Tuning an antibody Fv against a bacterial aromatic ring hydroxylase

The binder covers a patch of the hydroxylase made of a helix, the loop after it and neighbouring strands, where acidic and basic side chains mingle with glutamines, valines and a tyrosine. Every structure and binding outcome here is computed, not measured.

Target sequence, possibly a single domain: MAPTTAAVLEALKQVYDPEIPVDVVNLGLVYDVTIEDGVVRIKMTTTSPGCPVGDYLAQEVERILGKLDGVEQVRVEFVWDPPWSPELMSAHGRKSLGWG

Starting binder: VH: QVQLTESGPGLVAPSQSLSITCTVSGFSLTNFNVHWVRQPPGKGLEWLVVITYNGKKGYNSALKSRLSISKDNSKSQVFLKMNSLQTDDTAMYYCARGNTMHYWGQGTTLTVSS VL: DIELTQSPATLSVTPGDSVSLSCRASQSNIGFVHWYQQKSHESPRLLIKYDDHLASGIPSRFSGSGSGTDFTLSINSVETEDFGMYFCQQSSLMRYTFGGGTKLEIK

Predicted starting complex, target first:
């Protein structure tokens, strides 16, 4: 039984940026979720381009999503177009940083 | 029906090279990672190499200088090569699919002997 | 690379016993531990993924636990089909390592 997009996004709220203490969903880092045939594909970005941060996030996304029923492969693709900006944060993400 | 099937030479002389193929069906190599794992007779499992859905590669560091991996997505085949074979490379060779190795082939035996 | 040490090497039990198999990493694990079963003349079978998650189709008598350097596979009330080899495997950043295995055999 494949997971829903909503279940994937909810699970991704357990993944936190290593530099900004906000989960990747509320931080606005997740650009696309595609689910097909045991594969969950995530298009996401980082707050700045960098291999060490991307590798960490990809491993955490795999850990969290790999536990969902029906998921056999997690594919994380990092994109930087459009570049991330603080404007992409949800209201919840801004509040958790004290930005109001 | 996901299937992975290994095929190789069976017997190879020392100092020669191994070339084995994993032929897959029931899924696309553009969607899943494929691993090679070996098991010497009566011994444990040893991970060798992975090729990812998008062509990236990861290697067992102790064997990296002797290993290469490639694939042909259109033929649904993954290729393992290992150079400079010695008798302790005698093993069952498996291919396996996914972030976790949920599906495995049945394995193909390689014997390295003069 | 990280070394995984499994203990005991062999565990002899009677069906109905409950057992724990140990897997210890040489360094703090920054990745995941998966557990596989292998019966004689068969390919390995995934039991536990990502430290503690039961793989699809695996009986609930199997469970995984642990963190850091110490990981455990538990089998509650061993059944006759459970005898065979058990391997832990660490994965991190496209690198993978198997432990040496624990043989579970009938007493």
């Amino acid at each position: 039984m494949a997971p829903t997009t909503a279940a994937v996004l909810e699970a991704l709220k357990q993944v936190y940026d290593p530099e900004i203490p906000v989960d990747v969903v509320n931080l606005g880092l997740v650009y696309d979720v595609t689910i097909e045939d045991g594969v969950v594909r995530i298009k996401m970005t980082t707050t700045s381009p960098g291999c060490p941060v991307g590798d960490y996030l990809a491993q955490e996304v795999e850990r969290i999503l790999g536990k969902l029923d029906g998921v056999e492969q997690v594919r994380v693709e990092f994109v930087w177009d459009p570049p991330w900006s603080p404007e992409l944060m949800s209201a919840h993400g801004r509040k958790s940083l004290g930005w109001g | 029906q996901v299937q992975l099937t290994e095929s190789g030479p069976g017997l190879v002389a020392p100092s020669q090279s191994l070339s084995i193929t994993c032929t897959v069906s029931g899924f696309s190599l553009t969607n899943f990672n494929v691993h090679w794992v070996r098991q010497p007779p009566g011994k444990g499992l040893e991970w060798l190499v992975v090729i990812t859905y998008n062509g990236k590669k990861g290697y067992n560091s102790a064997l990296k200088s002797r290993l290469s991996i490639s694939k042909d997505n259109s033929k649904s085949q993954v290729f393992l090569k290992m150079n400079s074979l010695q008798t302790d490379d005698t093993a069952m060779y498996y291919c396996a699919r996914g972030n976790t190795m949920h599906y495995w082939g049945q394995g193909t035996t390689l014997t390295v002997s003069s | 690379d990280i070394e995984l040490t499994q203990s005991p090497a062999t565990l002899s039990v009677t069906p109905g016993d409950s057992v724990s198999l140990s897997c210890r990493a040489s360094q703090s694990n920054i990745g995941f531990v998966h557990w596989y079963q292998q019966k004689s003349h068969e390919s390995p079978r995934l039991l536990i993924k990502y430290d503690d998650h039961l793989a699809s189709g695996i009986p609930s008598r199997f469970s995984g636990s642990g963190s850091g350097t110490d990981f455990t596979l538990s089998i509650n009330s061993v059944e006759t089909e459970d005898f065979g080899m058990y391997f832990c495997q660490q994965s991190s950043l496209m690198r993978y390592t198997f432990g040496g295995g624990t043989k579970l055999e009938i007493k």

H: and L: mark the binder's heavy and light chains, each numbered sequentially; unprefixed residues belong to the target. Each design is built on and compared with the incumbent, the best design so far.

How would L:His53Lys change the binder's engagement with the target? It is predicted to strengthen engagement, and becomes the incumbent. The CDR-L2 histidine rests against Lys67 and hydrogen-bonds to its backbone. Lysine keeps the packing and forms a salt bridge with Asp69, so its reach and positive charge probably suit this acidic loop.

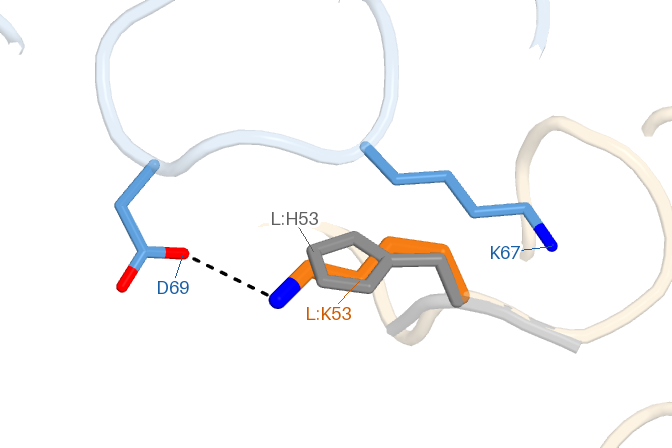
L:His53Lys beside Lys67 and Asp69, with the old side chain gray, the new one orange and target residues blue. These views use one predicted model apiece and draw its polar contacts as dashes; the discussion ignores those that don't recur across predictions.

Suppose H:Arg97Tyr is introduced: what happens to binding? Predicted binding decreases, and the change is dropped. This CDR-H3 arginine pairs with Glu72, which the neutral tyrosine hardly reaches. H:Tyr103 picks up a hydrogen bond to Glu72, but that apparently cannot replace the salt bridge.

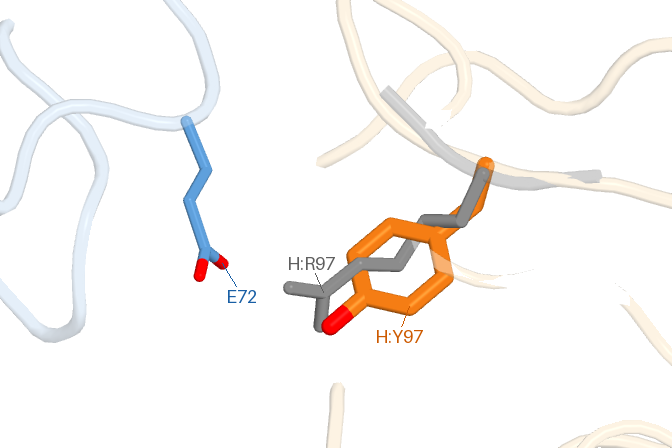
H:Arg97Tyr with Glu72.

Does the L:Asp51Glu variant gain or lose affinity? It gains predicted affinity and takes over as incumbent. The CDR-L2 aspartate has no steady contact, whereas glutamate, one methylene longer, forms a salt bridge with Arg63 on the helix. This seems to outweigh contacts lost by H:Asn31 and H:Asn99.

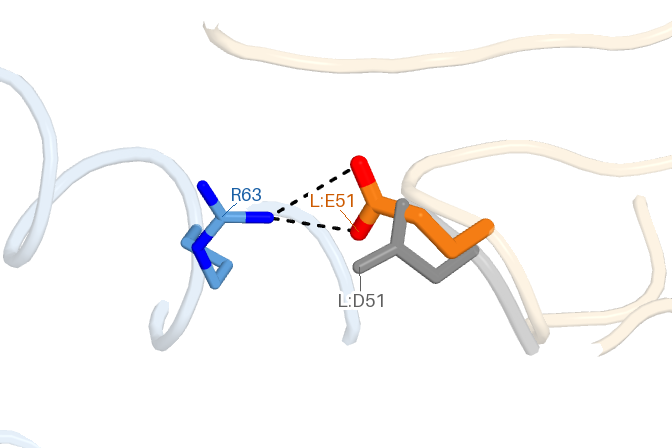
L:Asp51Glu with Arg63.

How would H:Tyr103Lys + L:Leu93Met alter engagement? Modelled engagement is about the same, so the incumbent stays. In CDR-H3, lysine only grazes Glu72, as tyrosine does. In CDR-L3, methionine lies against Asp55 just like leucine. Some extra heavy-chain packing brings no clear benefit.

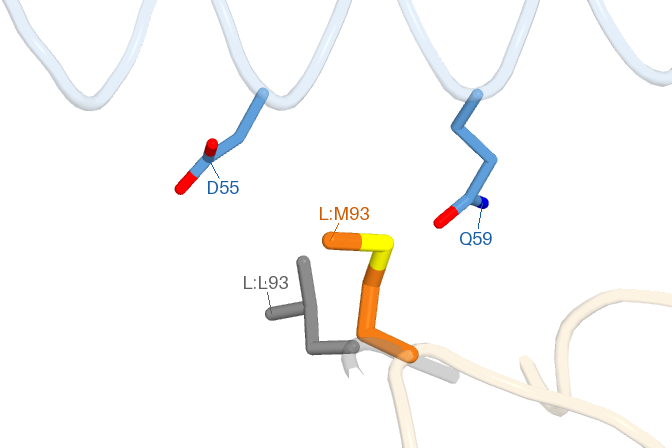
L:Leu93Met with Asp55 and Gln59.

What happens to binding with H:Asn33Asp + H:Gly55Asp + L:Ile30Met + L:Phe32Ser? Predicted binding increases, and all four carry forward. In CDR-H1, H:Asp33 adds a side-chain hydrogen bond with Gln73 to the backbone one, while position H:55 stays out of contact. In CDR-L1, methionine reaches Tyr56, which isoleucine does not, and serine gives up the phenylalanine's packing on Gln59, Glu62 and Arg63. H:Asn99 regains backbone bonds to the target, although the bridge from L:Glu51 to Arg63 disappears. No single change can be credited.

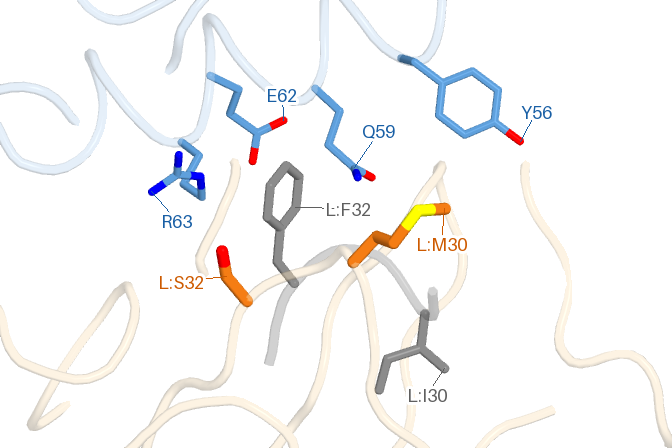
L:Phe32Ser and L:Ile30Met with Tyr56, Gln59, Glu62 and Arg63.

Does L:Gly31Phe raise or lower affinity? Neither; predicted affinity is roughly conserved, and the glycine stays. Both residues merely brush Gln59. Neighbouring L:Met30 gains packing there, but the added ring finds little to hold.

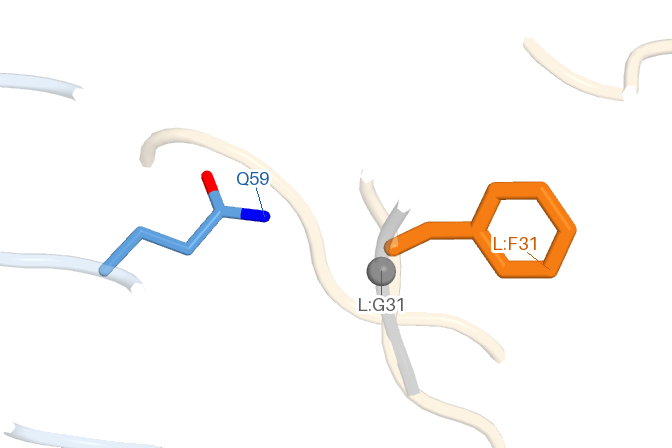
L:Gly31Phe with Gln59.

How would H:Phe32Thr + H:Asn99Met affect engagement? They weaken modelled engagement and are discarded. The CDR-H1 phenylalanine covers Val39 and Gln73, while the small threonine scarcely meets Gln73. In CDR-H3, methionine keeps the asparagine's packing on Glu62 and Gln73 and touches Val74, but the hydrogen bonds to the backbones of Glu72 and Val74 are gone. Either loss could be responsible.

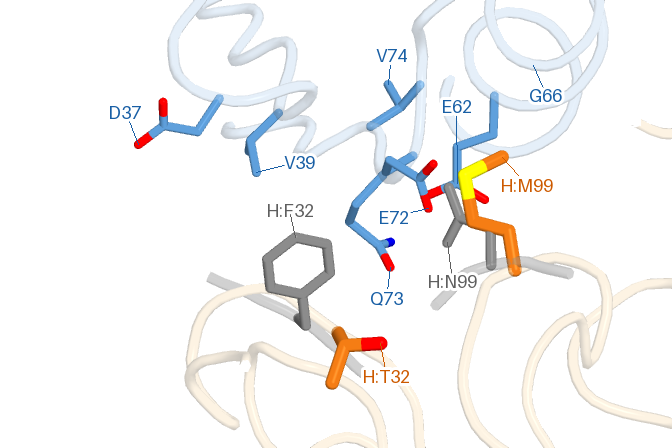
H:Asn99Met and H:Phe32Thr with nearby residues including Val39, Glu62, Gln73 and Val74.

Suppose H:Asn99Asp + H:Tyr103Phe + L:Tyr50Leu + L:Lys53Leu are introduced: what happens to binding? Predicted binding falls steeply, and the incumbent stands. No reliable bound arrangement emerges, so the new contacts are unknown. The leucines cannot reproduce the hydrogen bond from L:Tyr50 to Glu62 or the bridge from L:Lys53 to Asp69, and aspartate would bring negative charge near Glu62. These are plausible causes, but none is isolated.

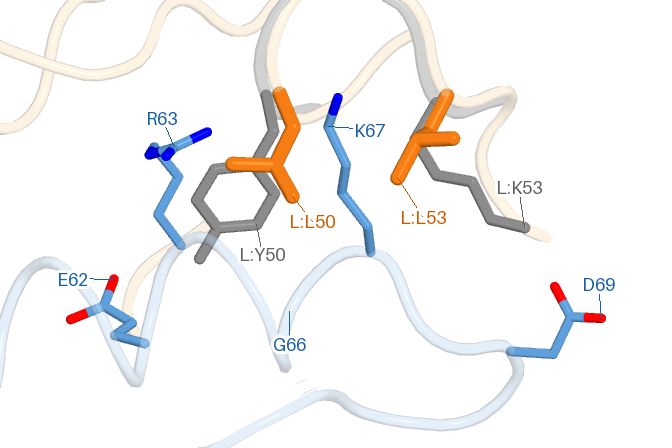
L:Tyr50Leu and L:Lys53Leu, laid onto the earlier design's pose, with Glu62, Arg63, Gly66, Lys67 and Asp69.

Does the H:His102Arg + L:Gly31Phe variant gain or lose affinity? Neither; computed affinity holds about level, and the pair is not kept. In CDR-H3, arginine turns the histidine's packing on Glu72 into a salt bridge, while H:Asn99 loses its backbone bond to that residue. The phenylalanine again only skims Gln59.

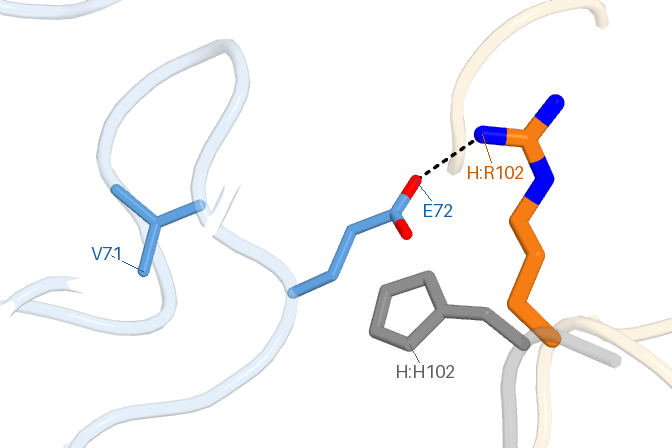
H:His102Arg with Val71 and Glu72.

How would H:Asn31Ser + L:Val33Leu change engagement? Predicted engagement is essentially unchanged, as is the incumbent. The shorter serine loses the CDR-H1 asparagine's hydrogen bonds to Arg41 and Arg75, and position L:33 has no steady contact either way. Those bonds may be worth little, perhaps because water can replace them.

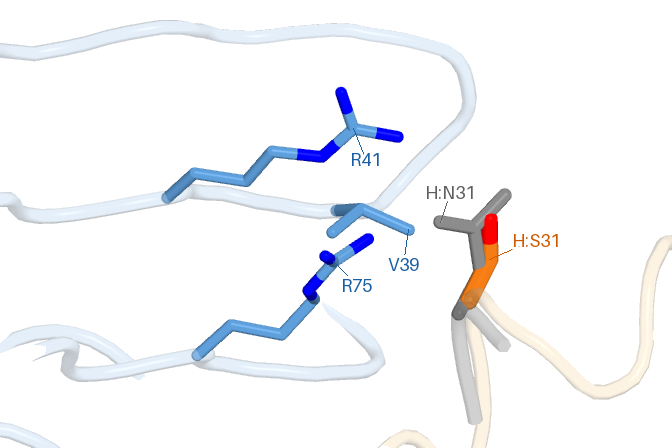
H:Asn31Ser with Val39, Arg41 and Arg75.

What happens to binding with H:His102Arg + L:Leu93Gly? Modelled binding stays about where it is, and neither is adopted. Arginine again pairs with Glu72, while glycine loses the leucine's packing and backbone hydrogen bond at Gln59. A gain could be cancelling a loss, or both could be minor.

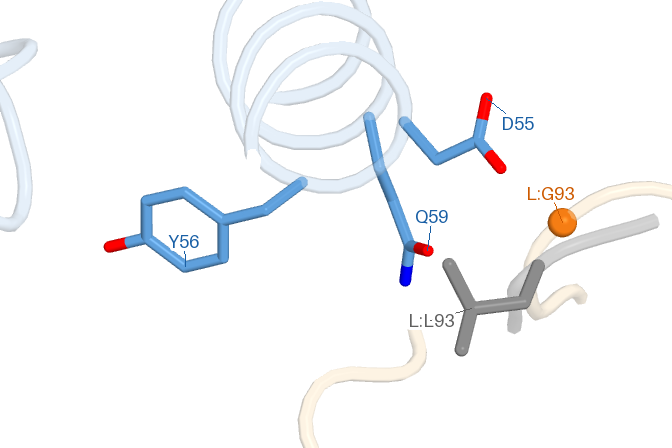
L:Leu93Gly with Asp55, Tyr56 and Gln59.

Does H:His102Arg alone gain or lose affinity? Neither; predicted affinity is about the same, and histidine remains. The salt bridge forms, but H:Arg97 already supplies Glu72 with a positive partner, so another may add little. This also suggests that removing the L:Leu93 side chain costs little.

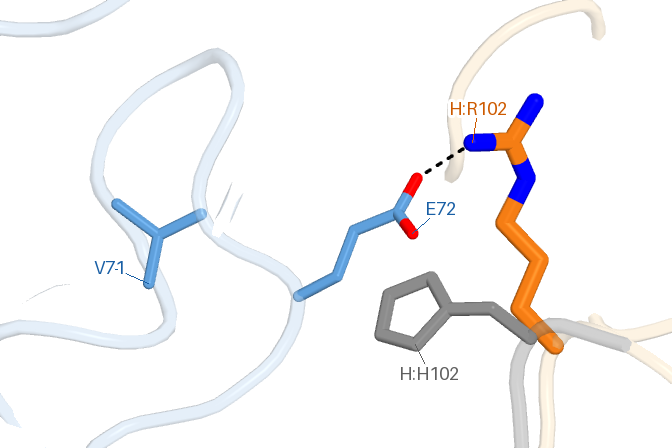
H:His102Arg with Val71 and Glu72.

How would H:Phe32Trp + H:Asn99Ile alter engagement? They are predicted to weaken it and are set aside. Tryptophan retains the packing on Val39 and Gln73 and adds Glu72. Isoleucine keeps most of the asparagine's contacts, but its hydrocarbon side chain cannot hydrogen-bond to the Val74 backbone. That loss, shared with methionine, is a likely cause, though the larger ring may also matter.

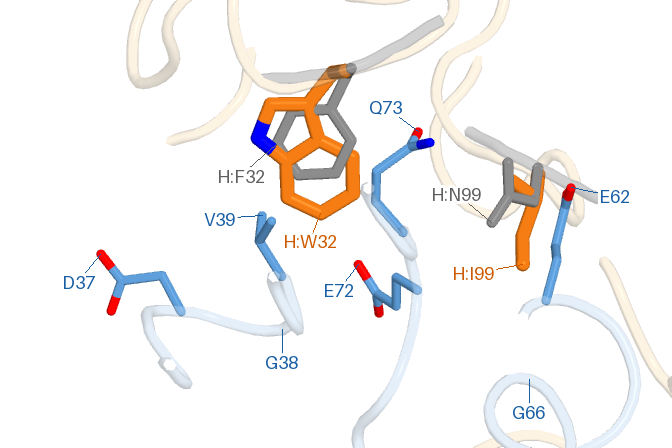
H:Asn99Ile and H:Phe32Trp with nearby residues including Val39, Glu62, Glu72 and Gln73.

Suppose L:Leu93Ile is introduced: what happens to binding? Computed binding barely moves, so leucine stays. Isoleucine touches Asp55 and Gln59 but lacks the backbone bond to Gln59, and L:Met30 slips off Tyr56. This position appears tolerant.

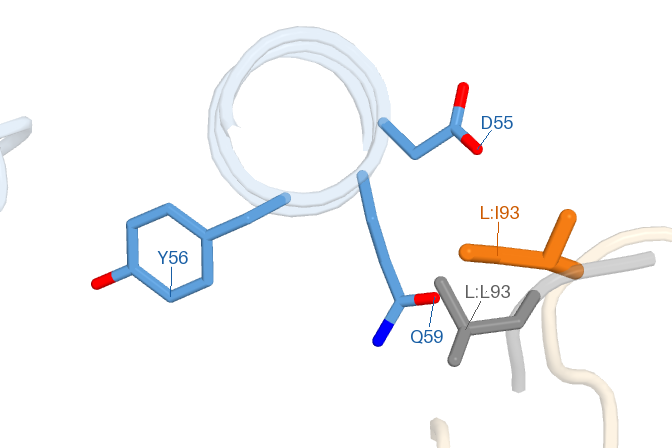
L:Leu93Ile with Asp55, Tyr56 and Gln59.

Does the H:Tyr53Phe + H:Asn99Asp + H:Tyr103Gly + L:Tyr50Trp variant gain or lose affinity? It loses predicted affinity and is not kept. In CDR-H2, phenylalanine still lies on Arg75 but lacks the hydroxyl that bonds to the Val76 backbone. Glycine loses only a faint touch on Glu72. Aspartate holds Gln73 but lets go of Glu62, Glu72 and Val74; unlike asparagine, its side chain has no hydrogen to donate. Tryptophan covers the helix, trading the hydrogen bond to Glu62 for one to the Gly66 backbone. The blame cannot be apportioned.

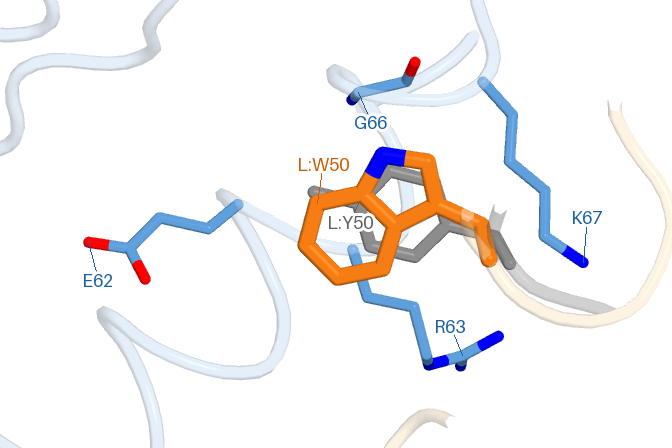
L:Tyr50Trp with Glu62, Arg63, Gly66 and Lys67.

How would H:Val34Ile affect engagement? It leaves modelled engagement about the same, and valine is retained. Neither side chain at this CDR-H1 position makes steady target contact, so the extra carbon has no evident role in binding.

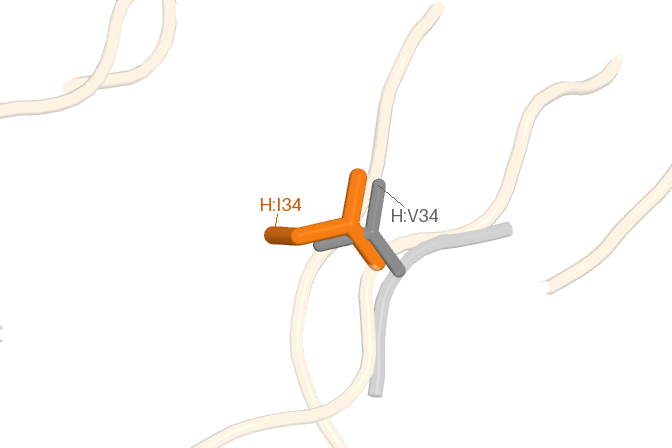
H:Val34Ile, with no target residue close enough to be drawn.

What happens to binding with H:Tyr53Leu + H:Tyr103Arg? Predicted binding increases, making this the incumbent. Leucine keeps the packing on Arg75 without the bond to Val76, and arginine has no steady contact where tyrosine grazes Glu72. Nearby, H:Asn31 and H:Phe32 gain packing on Val39 and Glu72 respectively, H:Asn31 loses its bond to Arg75, and the backbone bond of H:Asn99 moves from Glu72 to Gln73. These contacts do not clearly explain the gain.

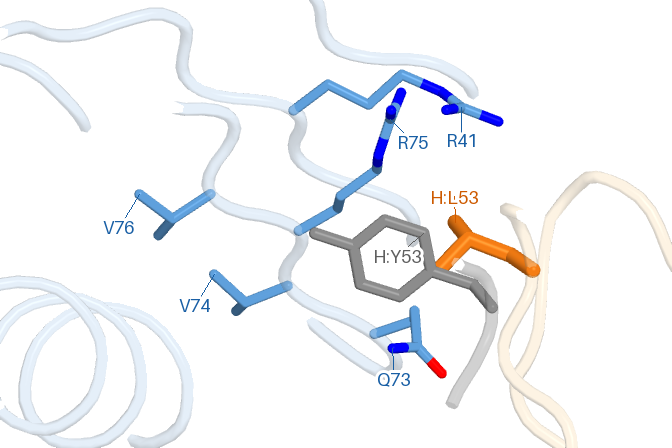
H:Tyr53Leu with Arg41, Gln73, Val74, Arg75 and Val76.

Does the H:Asn99Tyr + L:Tyr50Ile variant gain or lose affinity? It loses predicted affinity, and the incumbent remains. Tyrosine packs more widely than asparagine and bonds to the Glu62 backbone, yet loses the bond to Val74. Isoleucine still meets Arg63, Gly66 and Lys67 but leaves Glu62 altogether. Wider packing apparently fails to repay the lost polar contacts.

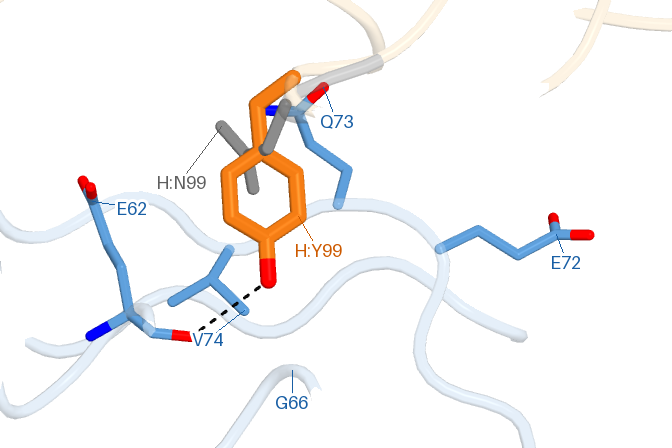
H:Asn99Tyr with Glu62, Gly66, Glu72, Gln73 and Val74.

The best design overall carries H:Asn33Asp + H:Tyr53Leu + H:Gly55Asp + H:Tyr103Arg + L:Ile30Met + L:Phe32Ser + L:Asp51Glu + L:His53Lys. It is predicted to bind far better than the start, with a confidently modelled interface.

Its sequence: VH: QVQLTESGPGLVAPSQSLSITCTVSGFSLTNFDVHWVRQPPGKGLEWLVVITLNDKKGYNSALKSRLSISKDNSKSQVFLKMNSLQTDDTAMYYCARGNTMHRWGQGTTLTVSS VL: DIELTQSPATLSVTPGDSVSLSCRASQSNMGSVHWYQQKSHESPRLLIKYEDKLASGIPSRFSGSGSGTDFTLSINSVETEDFGMYFCQQSSLMRYTFGGGTKLEIK

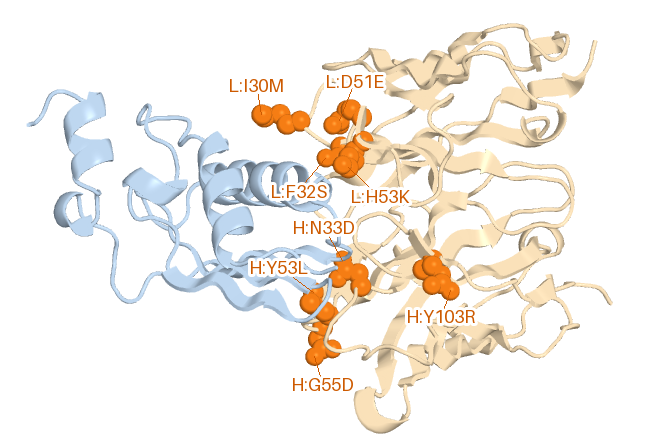
The whole final complex, with the target pale blue, the binder pale orange and side chains that differ from the start as orange spheres.

Against this target, the predictions favor well-placed charges: arginine at H:97 for Glu72 and lysine at L:53 for Asp69, with L:Asp52, never varied, pairing with Lys67. Glutamate at L:51 helps when introduced, though its bridge to Arg63 does not persist. They also favor asparagine at H:99 to bond with the Val74 backbone, tyrosine at L:50 to cover the helix and bond with Glu62, and phenylalanine at H:32 over Val39 and Gln73. Every design replacing one of these three fares worse, though always with other changes present. Aspartate at H:33 by Gln73, leucine at H:53 on Arg75 and methionine at L:30 on Tyr56 are supported only as parts of combinations.

The predictions argue against removing the charge at H:97, or trading the hydrogen bonds at H:99 and L:50 for bulk or hydrophobicity. They show little reward for another positive partner for Glu72, a ring at L:31, or the substitutions tried at H:31, H:34, L:33 and L:93.